# An antibody Fv against a lactococcin 972 family bacteriocin

A tryptophan on a loop was the most distinctive residue of this site, with an isoleucine, a glutamine and an aspartate among the residues near it. The target was a lactococcin 972 family bacteriocin from Streptomyces, possibly just one domain of the protein, and the binder was an antibody Fv.

Target sequence: MVAINIDGSSPVRPLTVKDVGGGTWSYGTTLSGTTKTCYSNYIHQSKEHSATAKMADYSKKVTEVAGVWANAKVGASPGSTCYTYWATY

Starting binder: VH: QVQLQQSDAELVKPGASVKISCKASGYTFIFYSIHWAKQKPEQGLEWIGYIFPLNDKTKYNEKFKGKATLTADKSSSTAYMQLNSLTSEDSAVYFCKRNPDGHWGQGTTLTVSS VL: DIQMTQSPASLSVSVGETVTITCRASENIRNRLAWYQQKQGKSPQLLVYAASKLADGVPSRFSGSGSGTQYSLKINSLQSEDFGSYYCQHDYDLPWTFGGGTRLEIK

In silico complex, binder last:
Amino acid sequence: MVAINIDGSSPVRPLTVKDVGGGTWSYGTTLSGTTKTCYSNYIHQSKEHSATAKMADYSKKVTEVAGVWANAKVGASPGSTCYTYWATY
Amino acid sequence: QVQLQQSDAELVKPGASVKISCKASGYTFIFYSIHWAKQKPEQGLEWIGYIFPLNDKTKYNEKFKGKATLTADKSSSTAYMQLNSLTSEDSAVYFCKRNPDGHWGQGTTLTVSS
Amino acid sequence: DIQMTQSPASLSVSVGETVTITCRASENIRNRLAWYQQKQGKSPQLLVYAASKLADGVPSRFSGSGSGTQYSLKINSLQSEDFGSYYCQHDYDLPWTFGGGTRLEIK
Repeated sequence: MVAINIDGSSPVRPLTVKDVGGGTWSYGTTLSGTTKTCYSNYIHQSKEHSATAKMADYSKKVTEVAGVWANAKVGASPGSTCYTYWATY
Repeated sequence: QVQLQQSDAELVKPGASVKISCKASGYTFIFYSIHWAKQKPEQGLEWIGYIFPLNDKTKYNEKFKGKATLTADKSSSTAYMQLNSLTSEDSAVYFCKRNPDGHWGQGTTLTVSS
Repeated sequence: DIQMTQSPASLSVSVGETVTITCRASENIRNRLAWYQQKQGKSPQLLVYAASKLADGVPSRFSGSGSGTQYSLKINSLQSEDFGSYYCQHDYDLPWTFGGGTRLEIK
């Protein structure tokens, strides 16, 4: 088994996974060169849901139907603070 | 390529239990839920429940609570459905399916006969 | 539970004809509707998802339409390989439910 980022882009350590709101939330940051990536991935098996990643002036919200991963990510300079959110509807 | 390979057909006696397997390949097993369905010729398709292998979360159709138990083995990328206290009403073809897309196993025929 | 009412239950038609199969959901399912084809002895095969999007490899003579509670599958210029059973299924909420099916037979 390979530990991977849920959005499937690159191996990421650590993979942070938390059971919240009845769904599964994976969030955190990665660093590649001079770019810090802020990601928020959320899945709820029975409700419409969303994930949001915000960092610096960048924001991405992804909304998905039940059973589909909502994967949101944004990139900015490494000194920026990553804010991540989830929601169900 | 995504594949779901189910275990072979079963012929069992009333009152027994059976465990049907669904071996997944071609994708990262823990990131997709596996759903199970029952099909009888005259009754169509019924949803049984799902398991999410990442955290072993399950949900069941109320009709199948106590009848079906869903488990997953991450090391072998295999989902299982155990059916208990079998009766002739459990004779059917059972399918596993990966959510959210349309990848189905080939089906497992269960025949419960005295 | 959301009930799916599928019609007709069976249909006898000739190659080359156009067929429409319908599903009514008991509540708004927001286009979370799939259509499956099933040949005897085989697993269901996805034709349409999200009410109107064709699955990969599905011929363009198949089309899905509808919204809210009313959905349709249309097959233009029926081919011999299209005979079999068809099912609608919603994945809007749990439990998932299926329509009763439509058996499409050669006349």

All the structures and changes in binding described here were computed, and none was measured. HC and LC mark the binder's heavy and light chains, each numbered sequentially, and residues without either label belong to the target.

In the starting model, HC Phe31, HC Phe52 and HC Leu54 gathered around the target's Trp69. HC Ser33 and HC Tyr50 met Gln45, while HC Asn55 and HC Lys57 hydrogen-bonded to Thr24 and the backbone of Gly22. The light chain reached Ser46, Glu48 and Val65. Each candidate was compared with the parent sequence, meaning the best design up to that point.

## CDR-H3 and its neighbour in CDR-H1

The binder was first altered by putting tyrosine in place of HC Asp101, and its predicted grip on the target stayed about as it was. Neither the aspartate nor the tyrosine made a steady contact from this CDR-H3 position, so the added ring apparently had nothing to work with. The parent sequence was retained.

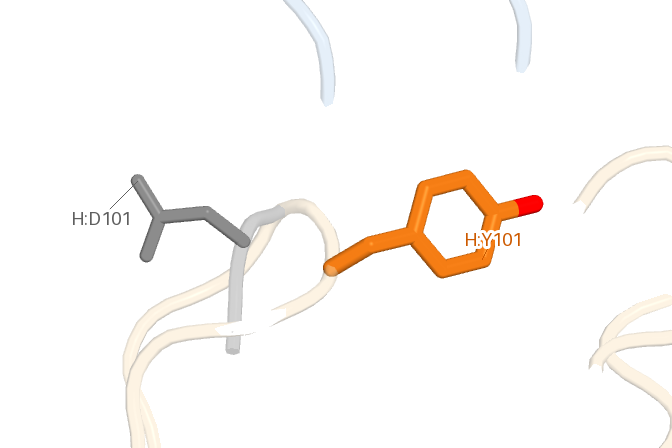
Tyrosine in place of HC Asp101, with the old side chain gray and the new one orange; target residues, blue in these close-ups, are too distant to appear here. Each close-up shows one of several predicted models, with close polar atoms joined by dashes; the discussion ignores those that don't recur across predictions.

A candidate with serine in place of HC Tyr32 as well as tyrosine in place of HC Asp101 was expected to bind more tightly than the parent sequence. Position 32, in CDR-H1, had no steady target contact before or after, but HC Tyr101 now grazed Val68. Since the tyrosine alone had made little difference, the serine evidently mattered, either by itself or in combination. Removing one ring may have made room for the other, though so faint a contact explains little. Both edits were carried forward.

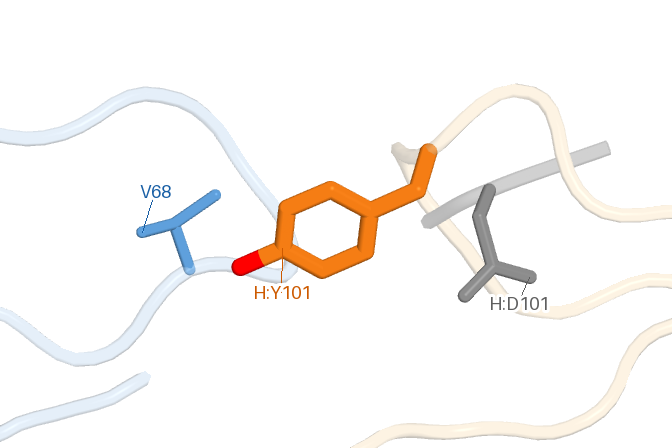
Tyrosine in place of HC Asp101, shown with the target's Val68.

## The surface around Ile43, Gln45 and Trp69

With methionine in place of HC Phe52, the complex was predicted to form far less readily. The CDR-H2 phenylalanine had rested against Ile43, Gln45 and Trp69, whereas the methionine candidate could not be placed on the target with confidence. Methionine is hydrophobic too, but it is flexible and lacks a broad, flat face, which suggests that shape mattered here. The edit was dropped.

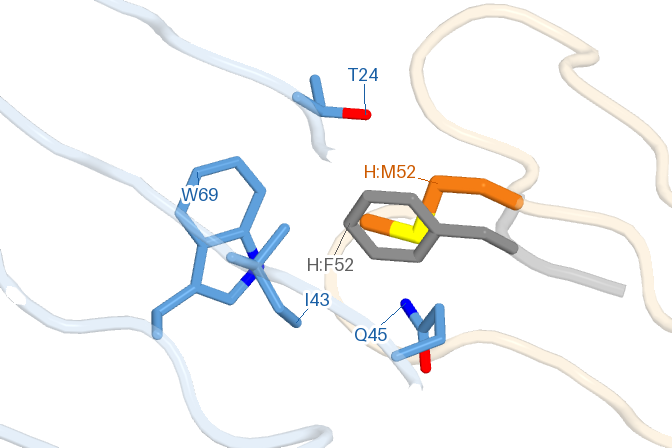
Methionine in place of HC Phe52, with the target's Thr24, Ile43, Gln45 and Trp69.

Computed affinity with lysine in place of HC Phe31 and tyrosine in place of HC Phe52 stood far below that of the parent sequence. HC Phe31 had lain against Ile6 and made a backbone hydrogen bond to Trp69, and no reliable binding arrangement emerged once both phenylalanines were replaced. Lysine brought a charge to a hydrophobic contact, and tyrosine added a hydroxyl that may not have fitted. Either could have been responsible, and neither was kept.

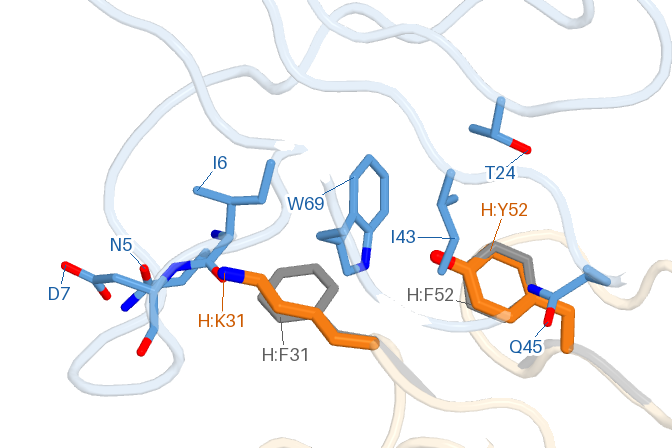
Lysine in place of HC Phe31 and tyrosine in place of HC Phe52, laid onto the parent's pose beside the target's Asn5, Ile6, Asp7, Thr24, Ile43, Gln45 and Trp69.

When proline was put in place of HC Ser33, predicted binding went down sharply. The serine had hydrogen-bonded to Gln45 from CDR-H1, and the proline candidate had no trustworthy pose. Proline cannot donate a hydrogen bond and also restricts the backbone, so it may have both removed the contact and distorted the loop. The serine stayed.

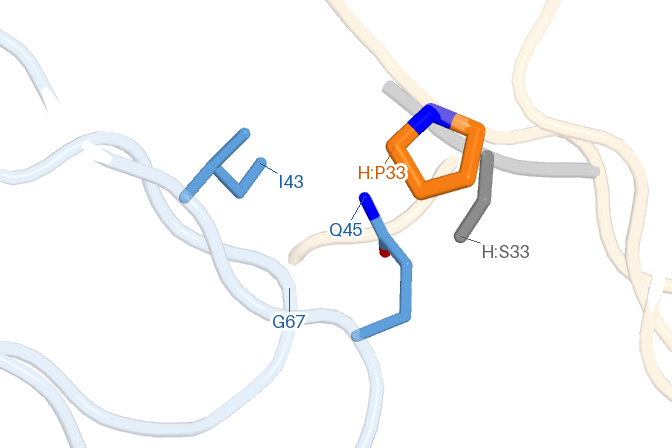
Proline in place of HC Ser33, with the target's Ile43, Gln45 and Gly67.

## CDR-H2 and the residues it faces

The binder was next given arginine in place of HC Asn55, which tightened its modelled grip. The asparagine had been hydrogen-bonding to Asp19 and Thr24, both on target strands. Arginine formed a salt bridge with Asp19 and lay against Val17 and Thr24. Its long aliphatic stem and charged tip seem well suited to a patch where a carboxylate sits beside methyl-bearing side chains. This candidate became the parent sequence.

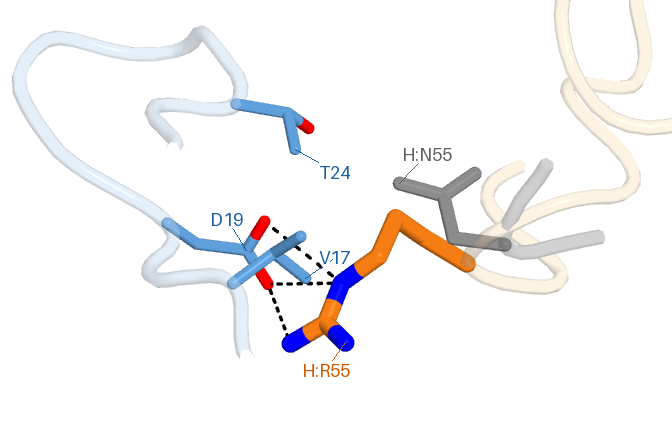
Arginine in place of HC Asn55, with the target's Val17, Asp19 and Thr24.

The candidate with histidine in place of HC Arg55 was expected to bind less tightly than the parent sequence. Histidine still touched Val17 and Thr24 and added a hydrogen bond to the threonine, while HC Phe52 picked up contact with Trp69. The salt bridge to Asp19 was gone, however. A shorter, mostly neutral side chain apparently could not make up for it, so the arginine remained.

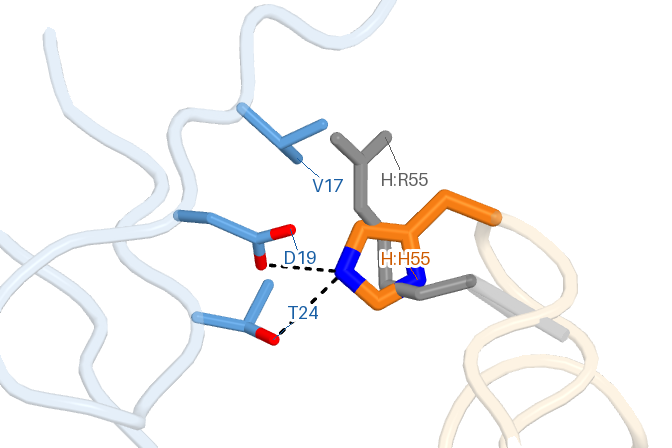
Histidine in place of HC Arg55, with the target's Val17, Asp19 and Thr24.

With arginine in place of HC Ser33 and alanine in place of HC Tyr50, the complex was predicted to form much less readily. Both original residues had engaged Gln45, the serine through a hydrogen bond and the tyrosine through packing. The model gave no dependable placement for this candidate. Arginine may have been too bulky, or alanine may have left the glutamine unsupported, and the paired edits could not distinguish these possibilities. Both were discarded.

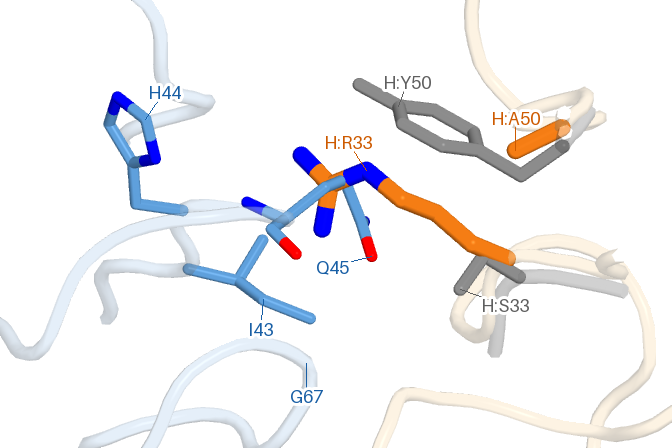
Arginine in place of HC Ser33 and alanine in place of HC Tyr50, laid onto the parent's pose beside the target's Ile43, His44, Gln45 and Gly67.

Predicted affinity with histidine in place of HC Lys57 and arginine in place of LC Ala50 stood above that of the parent sequence. The lysine had hydrogen-bonded to the backbone of Gly22, whereas histidine leaned on Asp19 and hydrogen-bonded to it, joining HC Arg55 at that carboxylate. In CDR-L2, the alanine had made no steady contact, but the longer arginine reached Val65. Either new interaction could have helped, so the credit belongs to the pair. Both edits entered the parent sequence.

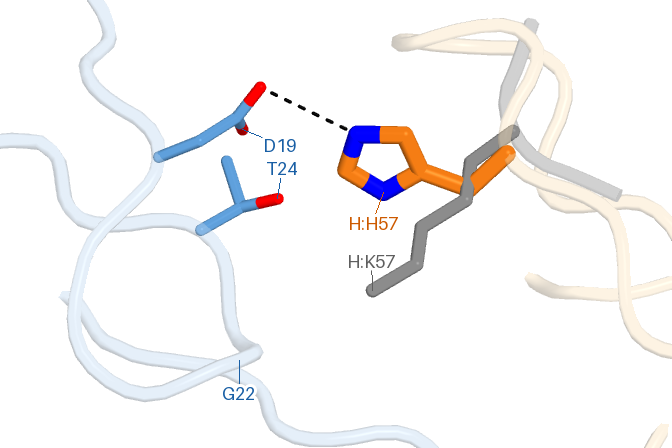
Histidine in place of HC Lys57, with the target's Asp19, Gly22 and Thr24.

When leucine was put in place of HC Arg55, computed binding fell steeply. Leucine kept the contact with Val17 but lost Thr24 and the salt bridge to Asp19. The binder also shifted on the target, with HC Pro100 leaving Val68 for Ala66 and HC Tyr101 meeting Val65. Hydrophobic contact alone appeared to be a poor substitute for pairing with the aspartate, and the edit was not adopted.

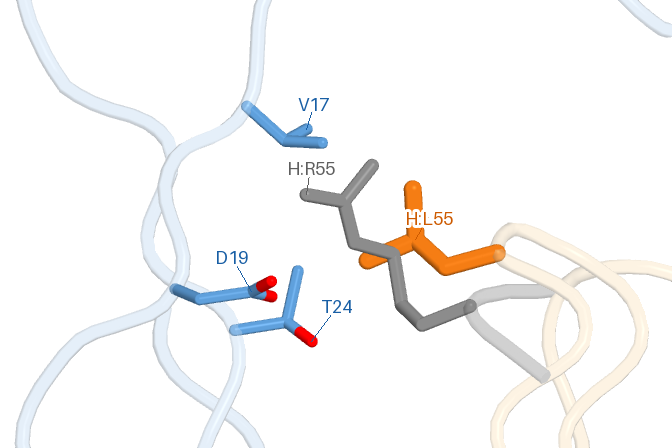
Leucine in place of HC Arg55, with the target's Val17, Asp19 and Thr24.

The binder was then altered with asparagine in place of HC Arg55 and serine in place of HC His57, and its predicted hold loosened greatly. Asparagine recovered its earlier hydrogen bonds to Asp19 and Thr24, but not the arginine's salt bridge or packing. Serine made no steady contact where histidine had held Asp19, and LC Trp96 lost touch with Ser46. Weakening both partners of the aspartate is a plausible cause, although their shares could not be separated. The parent sequence was unchanged.

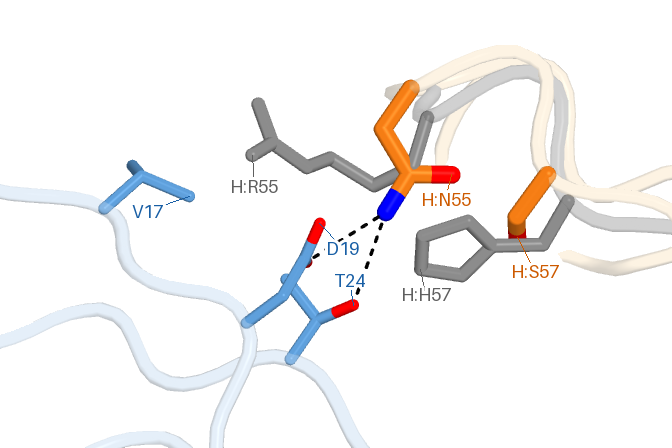
Asparagine in place of HC Arg55 and serine in place of HC His57, with the target's Val17, Asp19 and Thr24.

A candidate with serine in place of HC Arg55 was expected to bind far less tightly than the parent sequence. The small side chain only brushed Asp19 and no longer reached Val17 or Thr24. The binder moved, and HC Pro100 came away from Val68. Taken together, the variants at this position suggested that it needed both reach and positive charge, which only arginine supplied among those tried. It stayed in place.

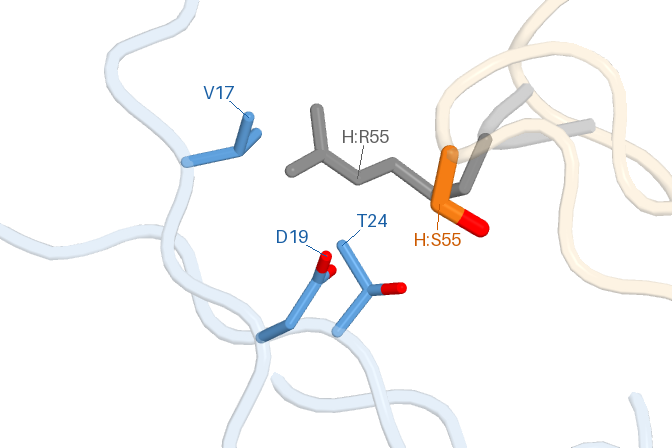
Serine in place of HC Arg55, with the target's Val17, Asp19 and Thr24.

## The light chain beside Ser46, Glu48 and Val65

With isoleucine in place of LC Asp91, the complex was predicted to form more readily. The CDR-L3 aspartate had only skimmed Ser46, and isoleucine made similarly light contact with Ser46 and Ala66. More changed around it: HC Pro100 moved from Val68 to Ala66, HC Tyr101 settled against Val65, and LC Arg32 came to rest on Glu48.

The two heavy-chain shifts had also appeared with HC Leu55, so they were no guarantee of improvement. One reasonable inference is that removing a poorly paired negative charge let this side of the binder sit more comfortably against the target. The isoleucine was carried forward.

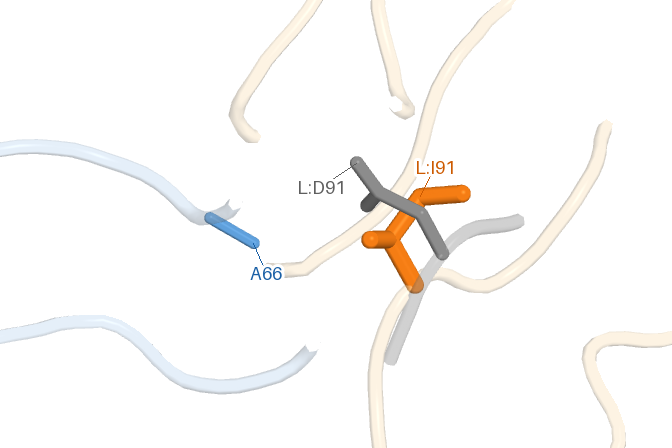
Isoleucine in place of LC Asp91, with the target's Ala66.

Modelled affinity with leucine in place of HC Arg98 and tryptophan in place of LC Arg50 stood far below that of the parent sequence. By this stage LC Arg50 lay against Glu48 and formed a salt bridge with it. Tryptophan touched Glu48 and Val65 but could not pair with the charge. LC Tyr49 gained contact with Val65, while LC Arg32 lost its packing against Glu48.

A weaker hold on the glutamate could explain the result. So could a change in the shape of CDR-H3, although neither arginine nor leucine at HC position 98 touched the target steadily. Neither edit was kept.

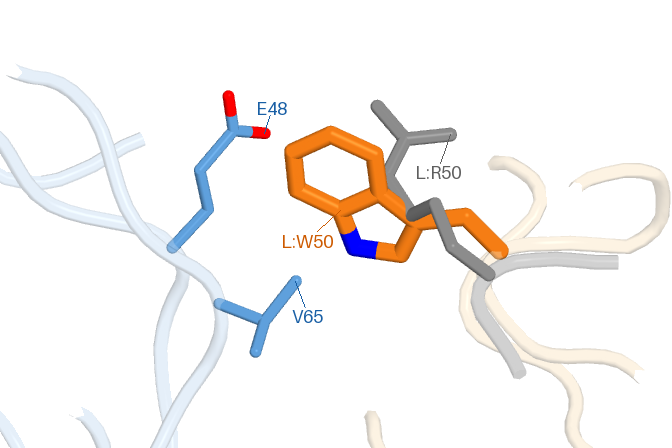
Tryptophan in place of LC Arg50, with the target's Glu48 and Val65.

## The margins of CDR-H1 and CDR-H2

When threonine was put in place of HC Ile30, predicted binding stayed about where it was. Neither residue made a steady target contact, even though HC Phe31 next door did. The position seemed to tolerate a more polar side chain, but the parent sequence kept its isoleucine.

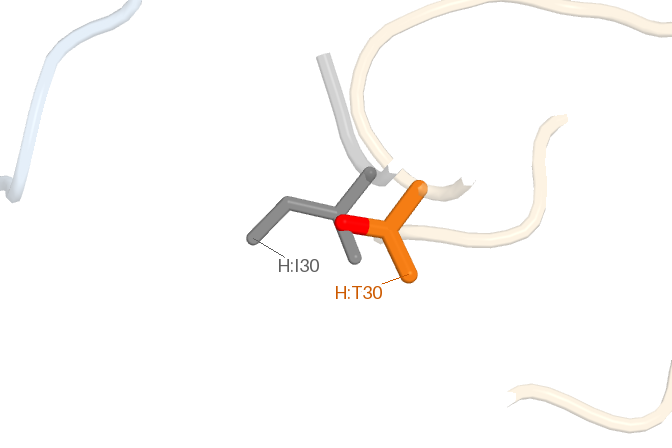
Threonine in place of HC Ile30, with no target residue near enough to draw.

The binder was also tried with glycine in place of HC Asp56, which left its computed grip essentially unchanged. This position lay between HC Arg55 and HC His57, yet had no steady contact with the target in either form. Losing the charge and freeing the backbone apparently mattered little, and the aspartate was retained.

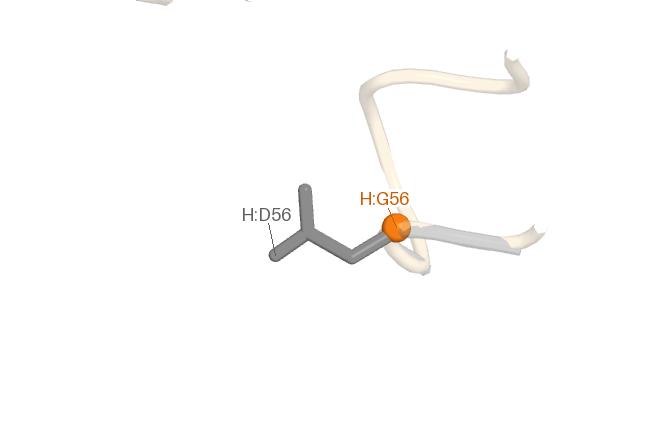
Glycine in place of HC Asp56, with no target residue near enough to draw.

## The whole interface

The best design overall was the candidate that introduced LC Ile91. It also carried HC Ser32, HC Arg55, HC His57, HC Tyr101 and LC Arg50. It was predicted to bind far better than the starting Fv, and its interface was modelled with confidence.

Final binder: VH: QVQLQQSDAELVKPGASVKISCKASGYTFIFSSIHWAKQKPEQGLEWIGYIFPLRDHTKYNEKFKGKATLTADKSSSTAYMQLNSLTSEDSAVYFCKRNPYGHWGQGTTLTVSS VL: DIQMTQSPASLSVSVGETVTITCRASENIRNRLAWYQQKQGKSPQLLVYRASKLADGVPSRFSGSGSGTQYSLKINSLQSEDFGSYYCQHIYDLPWTFGGGTRLEIK

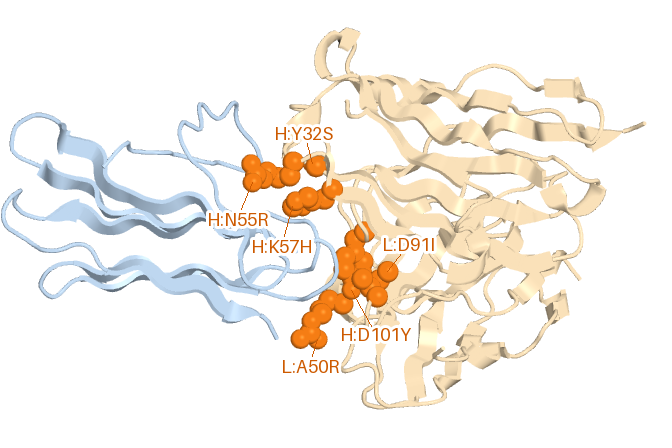
The whole final complex, with the target pale blue, the binder pale orange and the side chains that differ from the start shown as orange spheres.

The predictions favored preserving the starting contacts around Ile43, Gln45 and Trp69. That meant a phenylalanine ring at HC position 52 and a small hydrogen-bonding serine at HC position 33. HC Phe31 and HC Tyr50 also looked worth keeping, though each was changed only alongside another edit. HC Leu54, which lay on Trp69, and LC Leu94 and LC Trp96, which lay on Ser46, went untested.

They also favored giving the target's acidic residues positive partners. Asp19 was best served by a long, charged side chain at HC position 55, with HC His57 hydrogen-bonding alongside. Glu48 formed salt bridges with LC Arg32 and LC Arg50 in the final model. Near Val65 and Ala66, the preferred arrangement was uncharged, with isoleucine at LC position 91, HC Pro100, and HC Tyr101 accompanied by the small HC Ser32.

The edits to avoid, on these predictions, were shorter or neutral replacements for HC Arg55, methionine for HC Phe52 and proline for HC Ser33, along with the paired edits that stripped partners from Gln45 or Glu48. HC positions 30 and 56 tolerated the edits tried but offered no predicted gain.